User: What surface of the regulatory protein RecX from Salinispira pacifica does this minibinder cover?
Target sequence: MARELSQRAKQGSAKDVDRIMEHLHTDHSLAEIKAADFALDFIRSEEGTDCIRRYLFSGTGMQRNYSANYFRRRGMRSLLLQAWEQGAIDEIQAFCR
Starting binder: NKEKVTYEELREKISKAMDKAMEYVSKRYNIKDEKVLEQLRVILINYVFDKVMDRLSLENVSDNPEEIEALIEEALEEAVEEILA

Co-folded model of the target and the binder:
């Protein structure tokens, strides 16, 4: 699973991101959630990044959390501030680390 | 086996550990407002969850309850220091 998701993520399409985000669900195992987060880290394209940005503002709580982690790892502070100001993420998600 | 601990199970374990910790946090940091404590509880639970997930192996999600419990305690101490100290 993790290898398969990671190989798909390198292509970076919005559909690849959508597929990854389907795994970020409370009904899924920790291993599945961990594999999805790992796969997100391979998304580098503009199309994929724009898709993750949509989830940052409009995803489920879990999807918003892992989208914030993606952008925080990349230093995207102004985007995270915007998401916090709009109520999409909390202060820790936006500013910690 | 790799997938024995579920999201709900991990979240419940963290919540139970947080019940004990919130008494300490309230006293140590002189936080008395119940609304503030409740908000802080939620924040800390989520942050501890993320820290535990960071430490779990991608190839092997441990199903050893003792190992998971140790990770929770370590993450909880770190989370309190990072958020409150």
């Amino acid at each position: 699973m993790a290898r398969e998701l990671s190989q798909r993520a390198k292509q970076g399409s919005a559909k690849d991101v959508d597929r990854i985000m389907e795994h970020l669900h409370t009904d899924h195992s920790l291993a599945e959630i961990k594999a999805a987060d790992f796969a997100l880290d391979f998304i580098r394209s503009e199309e994929g990044t724009d898709c993750i940005r949509r989830y940052l503002f409009s995803g489920t709580g879990m999807q918003r959390n892992y989208s914030a982690n993606y952008f925080r790892r990349r230093g995207m502070r102004s985007l995270l501030l915007q998401a916090w100001e709009q109520g999409a993420i909390d202060e820790i998600q936006a500013f910690c680390r | 086996n790799k997938e024995k601990v579920t999201y709900e199970e991990l979240r419940e374990k963290i919540s139970k550990a947080m019940d004990k910790a919130m008494e300490y946090v309230s006293k140590r940091y002189n936080i008395k407002d119940e609304k503030v404590l409740e908000q802080l509880r939620v924040i800390l639970i989520n942050y501890v969850f993320d820290k535990v997930m960071d430490r779990l192996s991608l190839e092997n999600v441990s199903d050893n309850p003792e190992e998971i419990e140790a990770l929770i305690e370590e993450a909880l101490e770190e989370a309190v220091e990072e958020i409150l100290a």

Reply: It covers the target's helical patch around L30, I33 and K34, reaching to I92 and C96. Structures and outcomes here are all predictions, and experiments might disagree. Each step makes replacements in the template, the best binder so far.

User: Binder L10 rests on target L30, D54 bonds to target K34 and R97, and K51 has no stable partner. Would you expect L10A+K51E+D54H to loosen the hold?

Reply: Yes, predicted binding loosens, with no reliable pose. Shrinking the leucine and removing the R97 salt bridge could both contribute.

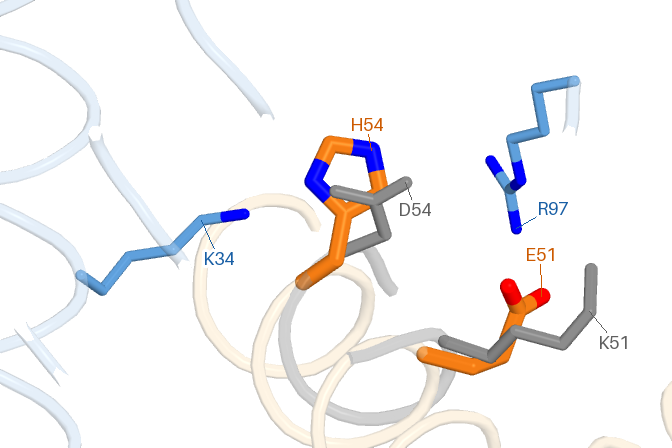
D54H and K51E, overlaid on the template's pose near target K34 and R97, with old side chains gray, new ones orange and target residues blue. The close-ups each come from a single predicted structure, whose polar contacts are dashed; the discussion ignores those that don't recur across predictions.

User: Binder E3 makes no lasting contact, and F49 grazes target L30 and Y66. Does E3G+F49Y bind less well?

Reply: Yes, less well in the model. Its placement is uncertain, so contacts cannot explain why.

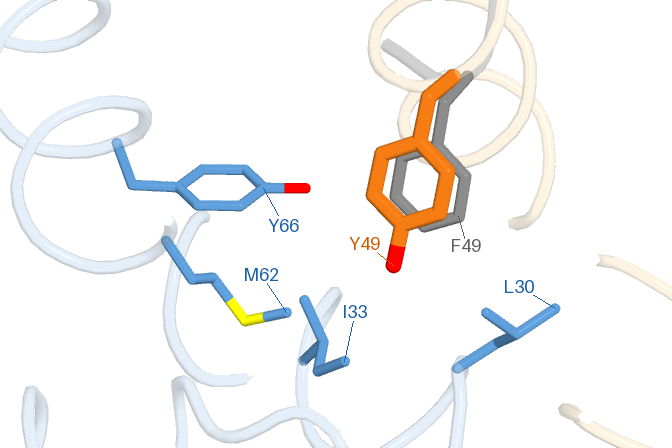
F49Y, overlaid near target L30 and Y66.

User: Binder T6, like F49, brushes target L30. Is T6Y+F49L worse?

Reply: Yes, it is predicted to be worse. No dependable pose emerges to implicate either replacement.

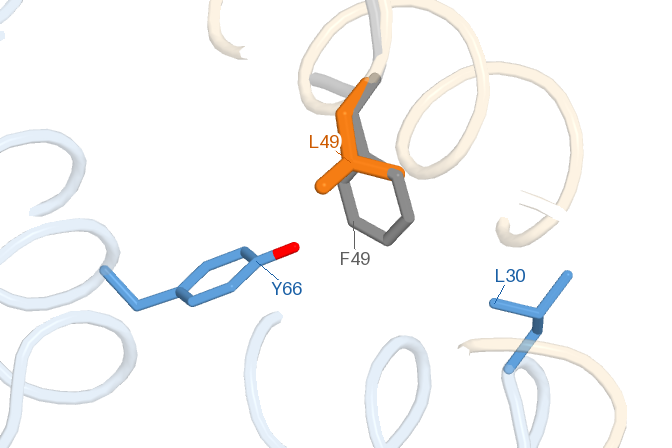
F49L, overlaid near target L30 and Y66.

User: Binder Y7 lies against target T26, I33 and M62, while L56 skims target L30 and K34. Would Y7F+L10F+L56F loosen the hold?

Reply: Yes, the computed hold loosens and the pose is unresolved. The added rings may crowd target L30.

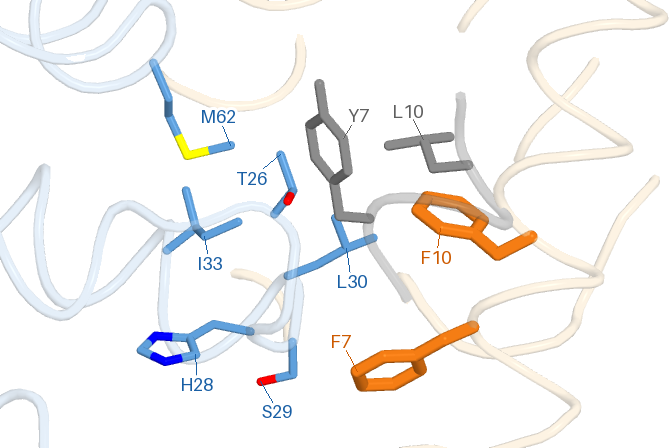
Y7F and L10F, overlaid near target T26, L30 and I33.

User: Binder Y47 covers target I92 and C96. Does Y7D+L10I+Y47G bind less well?

Reply: Yes, predicted binding falls, without a settled pose. Removing both rings plausibly sacrifices hydrophobic packing.

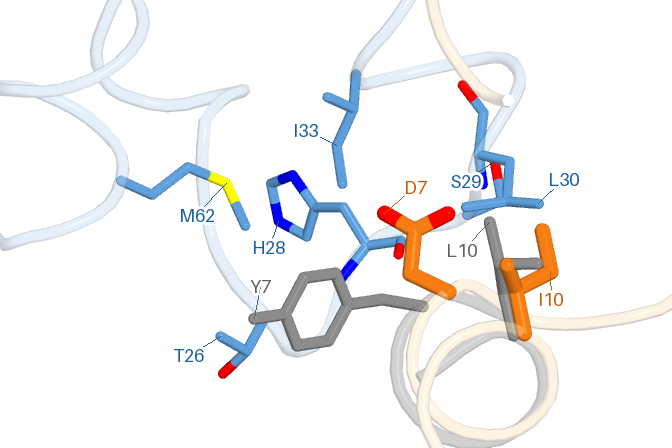
Y7D and L10I, overlaid near target L30, I33 and M62.

User: Binder D50 grazes target N65 and N69; M53 nestles against target L30, I33 and K34. Is Y7F+D50Q+M53L worse?

Reply: Yes, the model finds it worse and cannot place it confidently. Branched leucine may fit less easily than flexible methionine.

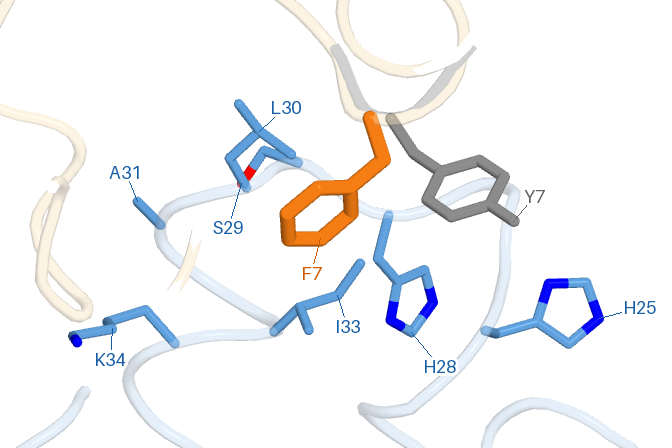
Y7F, overlaid near target H28, L30 and I33.

User: Returning to those binder positions, would E3L+Y7H+D50G loosen the hold?

Reply: Yes, it is expected to loosen, again without a trustworthy pose. Glycine might destabilize the binder's second helix.

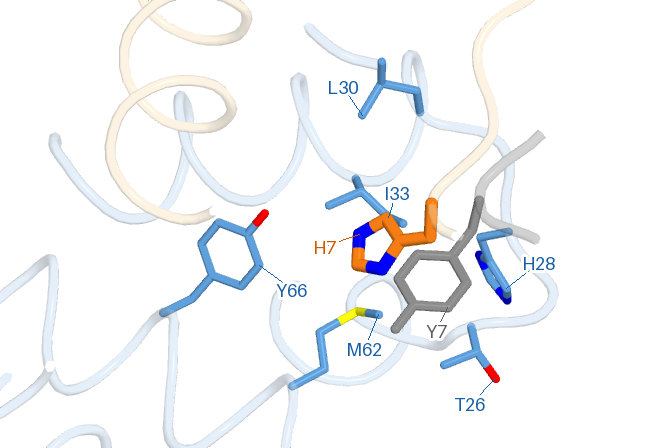
Y7H near target T26, I33 and M62.

User: Binder E8 brushes target T26, and L58 leans on target K34, A35 and F38. Does E8K+F49Y+L58P bind less well?

Reply: No, it is predicted to bind far better and becomes the template. Binder K8 packs on target T26 and forms a salt bridge with D27, where glutamate would have met a like charge. Binder Y49 packs on and hydrogen-bonds to target Y66, P58 keeps target K34 and F38, and Y7 gains a backbone bond to target H28. F49Y also appeared in a losing variant, so the credit stays with the combination.

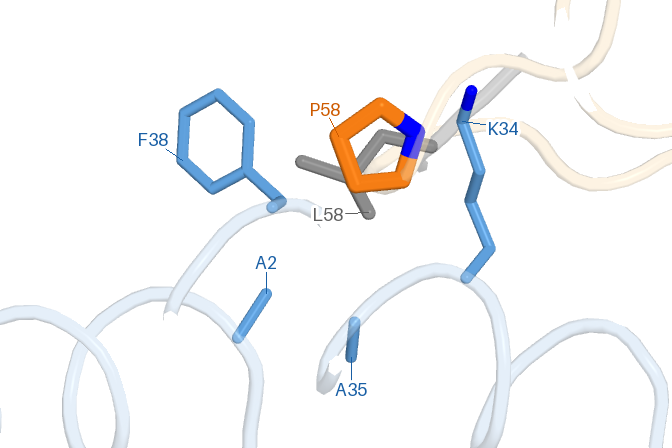
L58P near target K34, A35 and F38.

User: Binder L56 now packs on target L30 and has a backbone hydrogen bond with K34. Binder S57 grazes that lysine, and I83 meets target I92. Is L56K+S57K+I83V worse?

Reply: Yes, far worse in the prediction. The pose shifts, V83 loses steady contact, and binder I43 and Y47 leave target I92. The new lysines only skim target K34, which may repel them.

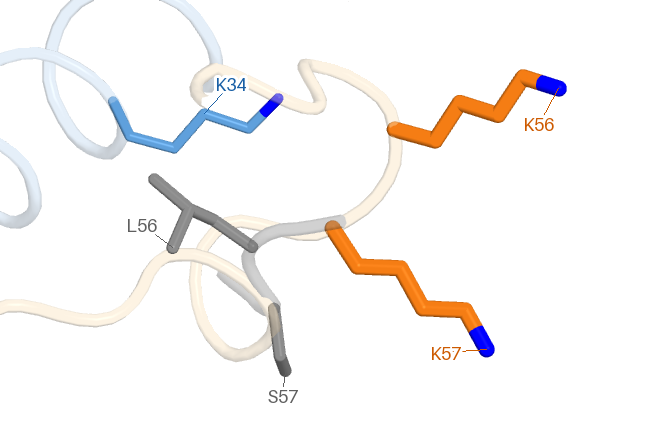
L56K and S57K near target K34, with the old binder overlaid on the new pose.

User: Binder D54 now only brushes target K34, which M53 and L56 hold. Would M53I+D54N+L56P loosen the grip?

Reply: Yes, the modelled grip loosens. All keep or gain backbone bonds with target K34, but I53 packs only on target L30, and the shifted pose loses the salt bridge to target D27. Backbone bonds apparently cannot compensate.

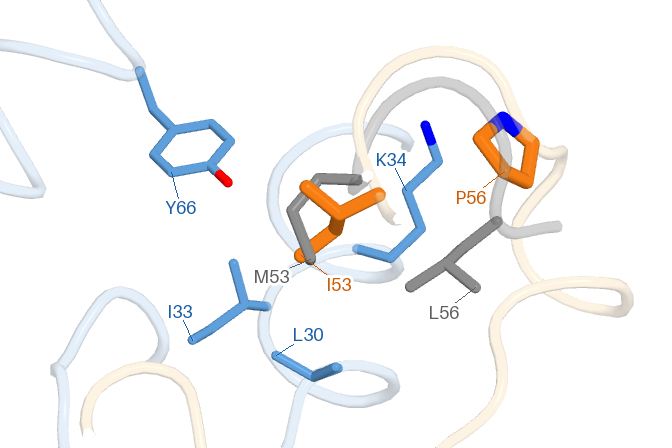
M53I and L56P near target L30, I33 and K34.

User: Binder K8 pairs with target D27, and I68 grazes target L30. Does K8R+I68V bind less well?

Reply: Yes, less well by prediction. R8 keeps the bridge and adds hydrogen bonds to target T26, while V68 still grazes L30. Binder D50 loses its bond to target N65, which may offset those gains.

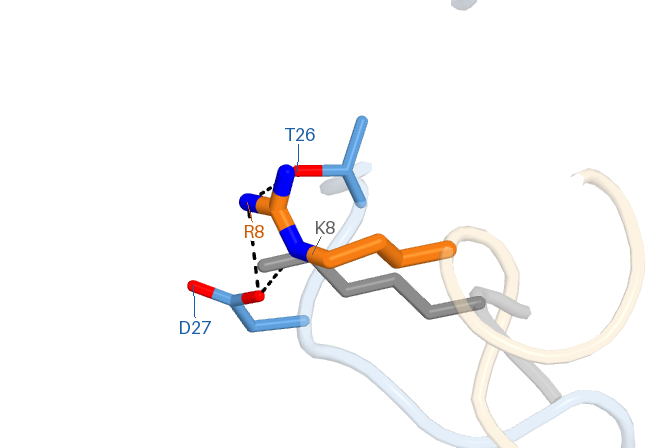
K8R near target T26 and D27.

User: With binder Y49 bonded to target Y66, and M53 and S57 beside target K34, is Y49E+M53L+S57Y worse?

Reply: Yes, it is computed to be far worse, with no convincing pose. Burying glutamate beside an aromatic ring could be costly, though it is not tested alone.

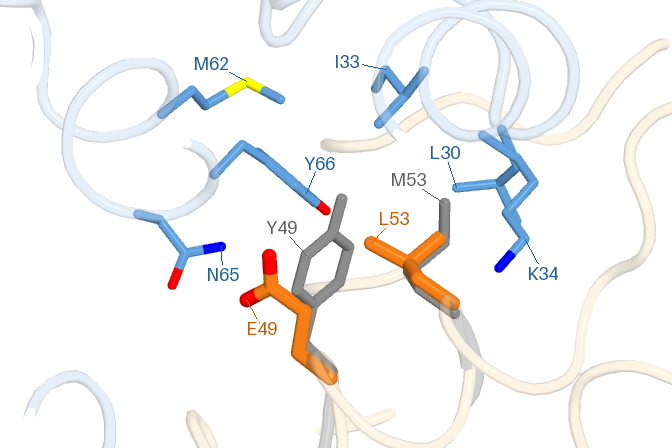
M53L and Y49E near target I33, K34 and Y66.

User: Binder E82 has no regular partner. Would Y49M+E82Y loosen the hold?

Reply: No, the predicted hold is about unchanged, and the template stays. M49 makes no steady contact, Y82 brushes target C96, and binder T6 gains packing on target D27 and H28. The bond to target Y66 therefore seems dispensable here.

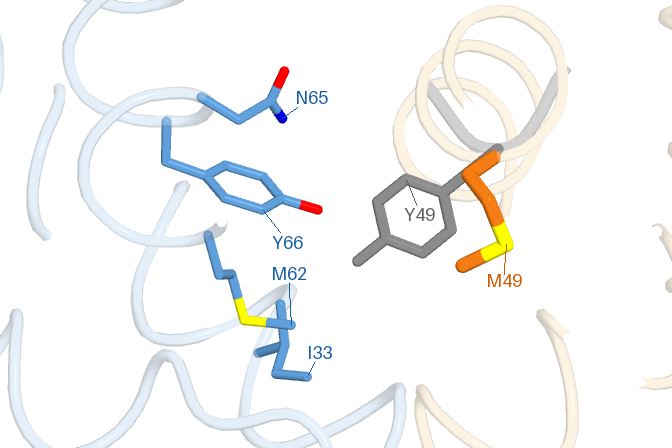
Y49M near target M62 and Y66.

User: Binder K4 rests on target S29. Does K4E+Y49R+L56Q bind less well?

Reply: Yes, far less well in the model. E4 hydrogen-bonds to target S29, but R49 leaves target Y66, Q56 stops packing on target L30, and the bridge to target D27 disappears. Polar side chains probably suit this hydrophobic patch poorly.

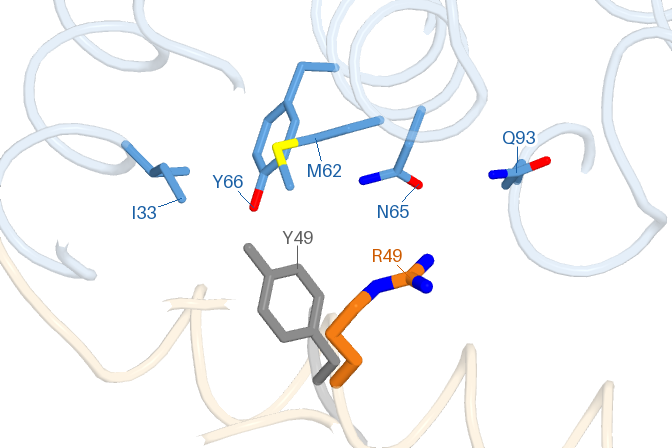
Y49R near target N65, Y66 and Q93.

User: Binder Q39 has no steady partner, Y47 covers target I92 and C96, and D50 hydrogen-bonds to target N65. Is Q39R+Y47L+D50N worse?

Reply: No, it is predicted to be better and becomes the template. L47 retains target I92, N50 retains target N65, and R39 has no steady partner yet. Binder D54 gains a salt bridge with target R73, perhaps helped by neutralizing nearby position 50.

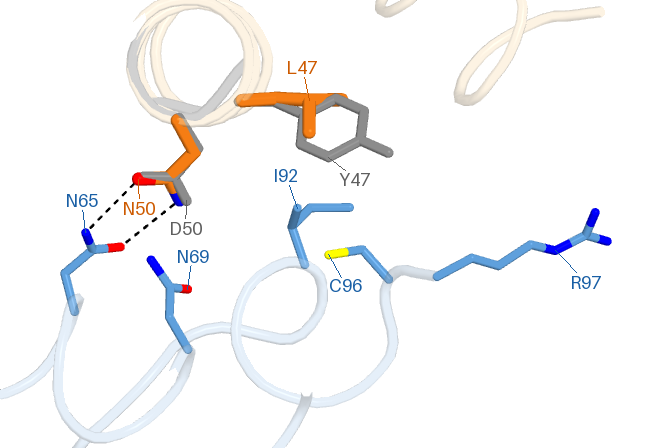
Y47L and D50N near target N65, I92 and C96.

User: Binder I43 packs on target I92, while E3 remains free. Would E3G+I43L loosen the hold?

Reply: No, the computed hold tightens, and both replacements enter the template. L43 reaches target D90 as well as I92, and binder N46 gains a hydrogen bond to D90. G3 makes no stable contact, so leucine's shape is the likelier cause, though it is not isolated.

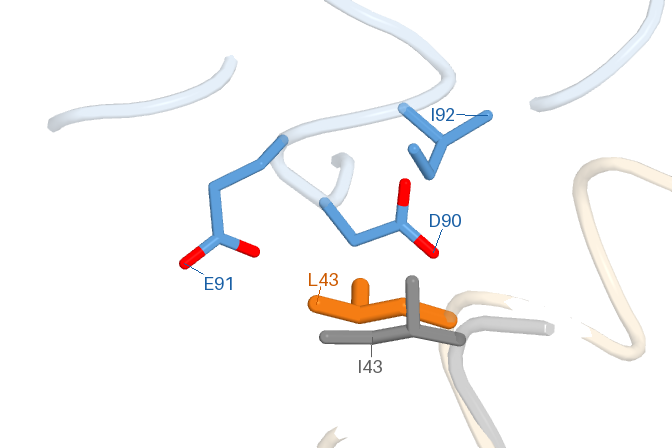
I43L near target D90, E91 and I92.

User: Binder L43 and L47 now share target I92, with L47 also touching C96. Does L43W+L47V+S57K bind less well?

Reply: Yes, predicted binding is far weaker. W43 and V47 keep target I92 but lose D90 and C96 respectively, and the bridge to target R73 goes. K57 still grazes target K34. Side-chain size and like charges may both matter.

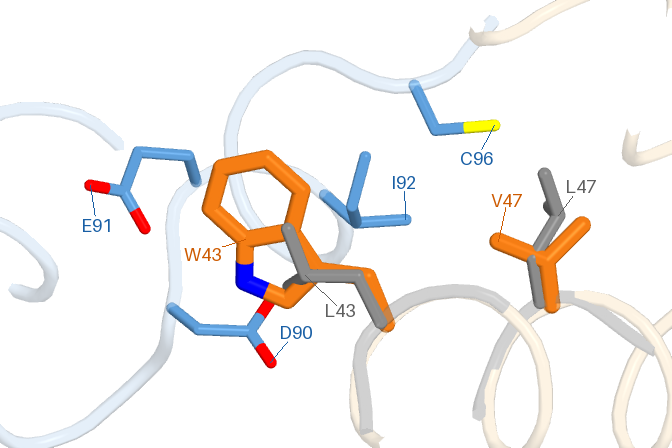
L43W and L47V near target D90, I92 and C96.

User: Binder N46 bonds to target D90, D54 pairs with target R73 while lying near target D37, and P58 sits on target K34 and F38. Is N46I+D54N+P58R worse?

Reply: Yes, far worse in the model, with no reliable pose. Removing those polar links and putting arginine beside target K34 are plausible causes.

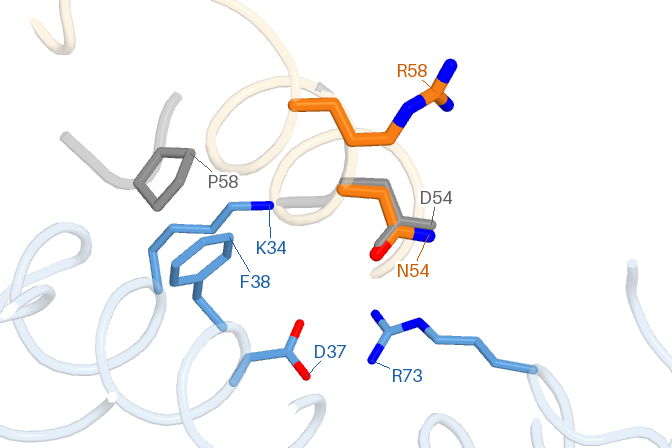
P58R and D54N, overlaid near target K34, F38 and R73.

User: Binder Y7 and L10 still pack around target I33 and L30. Would Y7D+L10I+N46F loosen the hold?

Reply: Yes, the expected hold loosens greatly. D7 and I10 keep the old partners, although aspartate probably suits that greasy surface poorly. F46 trades the bond to target D90 for packing on I92, Q93 and C96, apparently displacing binder L47.

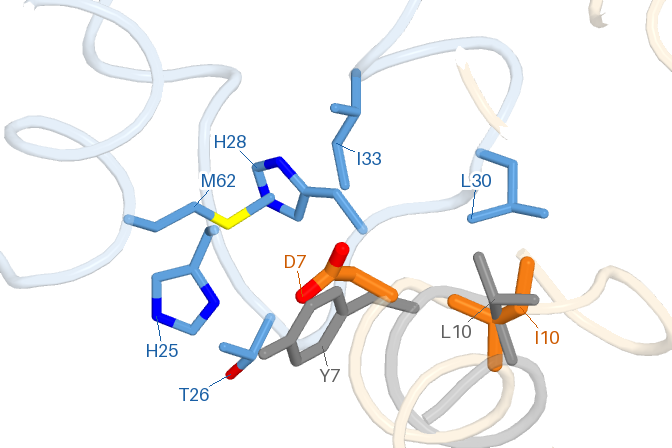
Y7D and L10I near target L30, I33 and M62.

User: Which design is best overall?

Reply: The template carrying E3G+E8K+Q39R+I43L+Y47L+F49Y+D50N+L58P has a confidently modelled interface and is predicted to bind far better than the start.
Final binder: NKGKVTYKELREKISKAMDKAMEYVSKRYNIKDEKVLERLRVLLINLVYNKVMDRLSPENVSDNPEEIEALIEEALEEAVEEILA

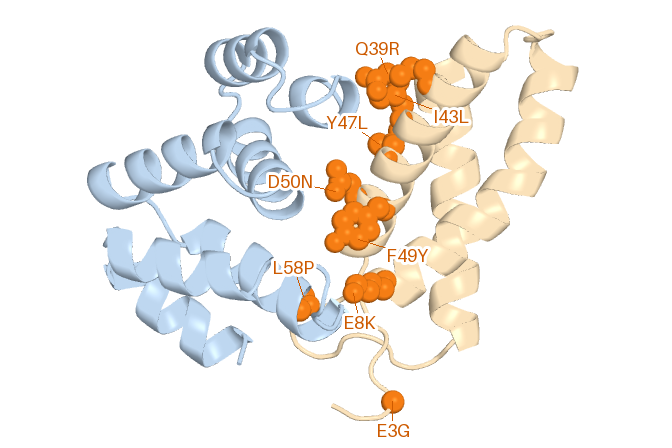
The final complex, with the target pale blue, the binder pale orange and side chains differing from the start as orange spheres.

User: What does this target want from a binder?

Reply: The predictions favor hydrophobic cover of target L30, I33 and K34, shared among binder V5, Y7, L10, M53, L56, P58 and V61, with backbone bonds to target H28, L30 and K34. At target I92, they favor leucines at binder 43 and 47, supported by I83. Binder 49 tolerates tyrosine or methionine.

Around these patches, they favor complementary polar groups: binder K8 with target D27, D54 with target R73, and asparagines 46 and 50 with target D90 and N65. In the final model, binder R39 also pairs with target E91.

They disfavor charges at binder 7 and 49, positive residues at binder 56 to 58 beside target K34, and large rings at binder 43 and 46. These are inferences, since every step combines replacements.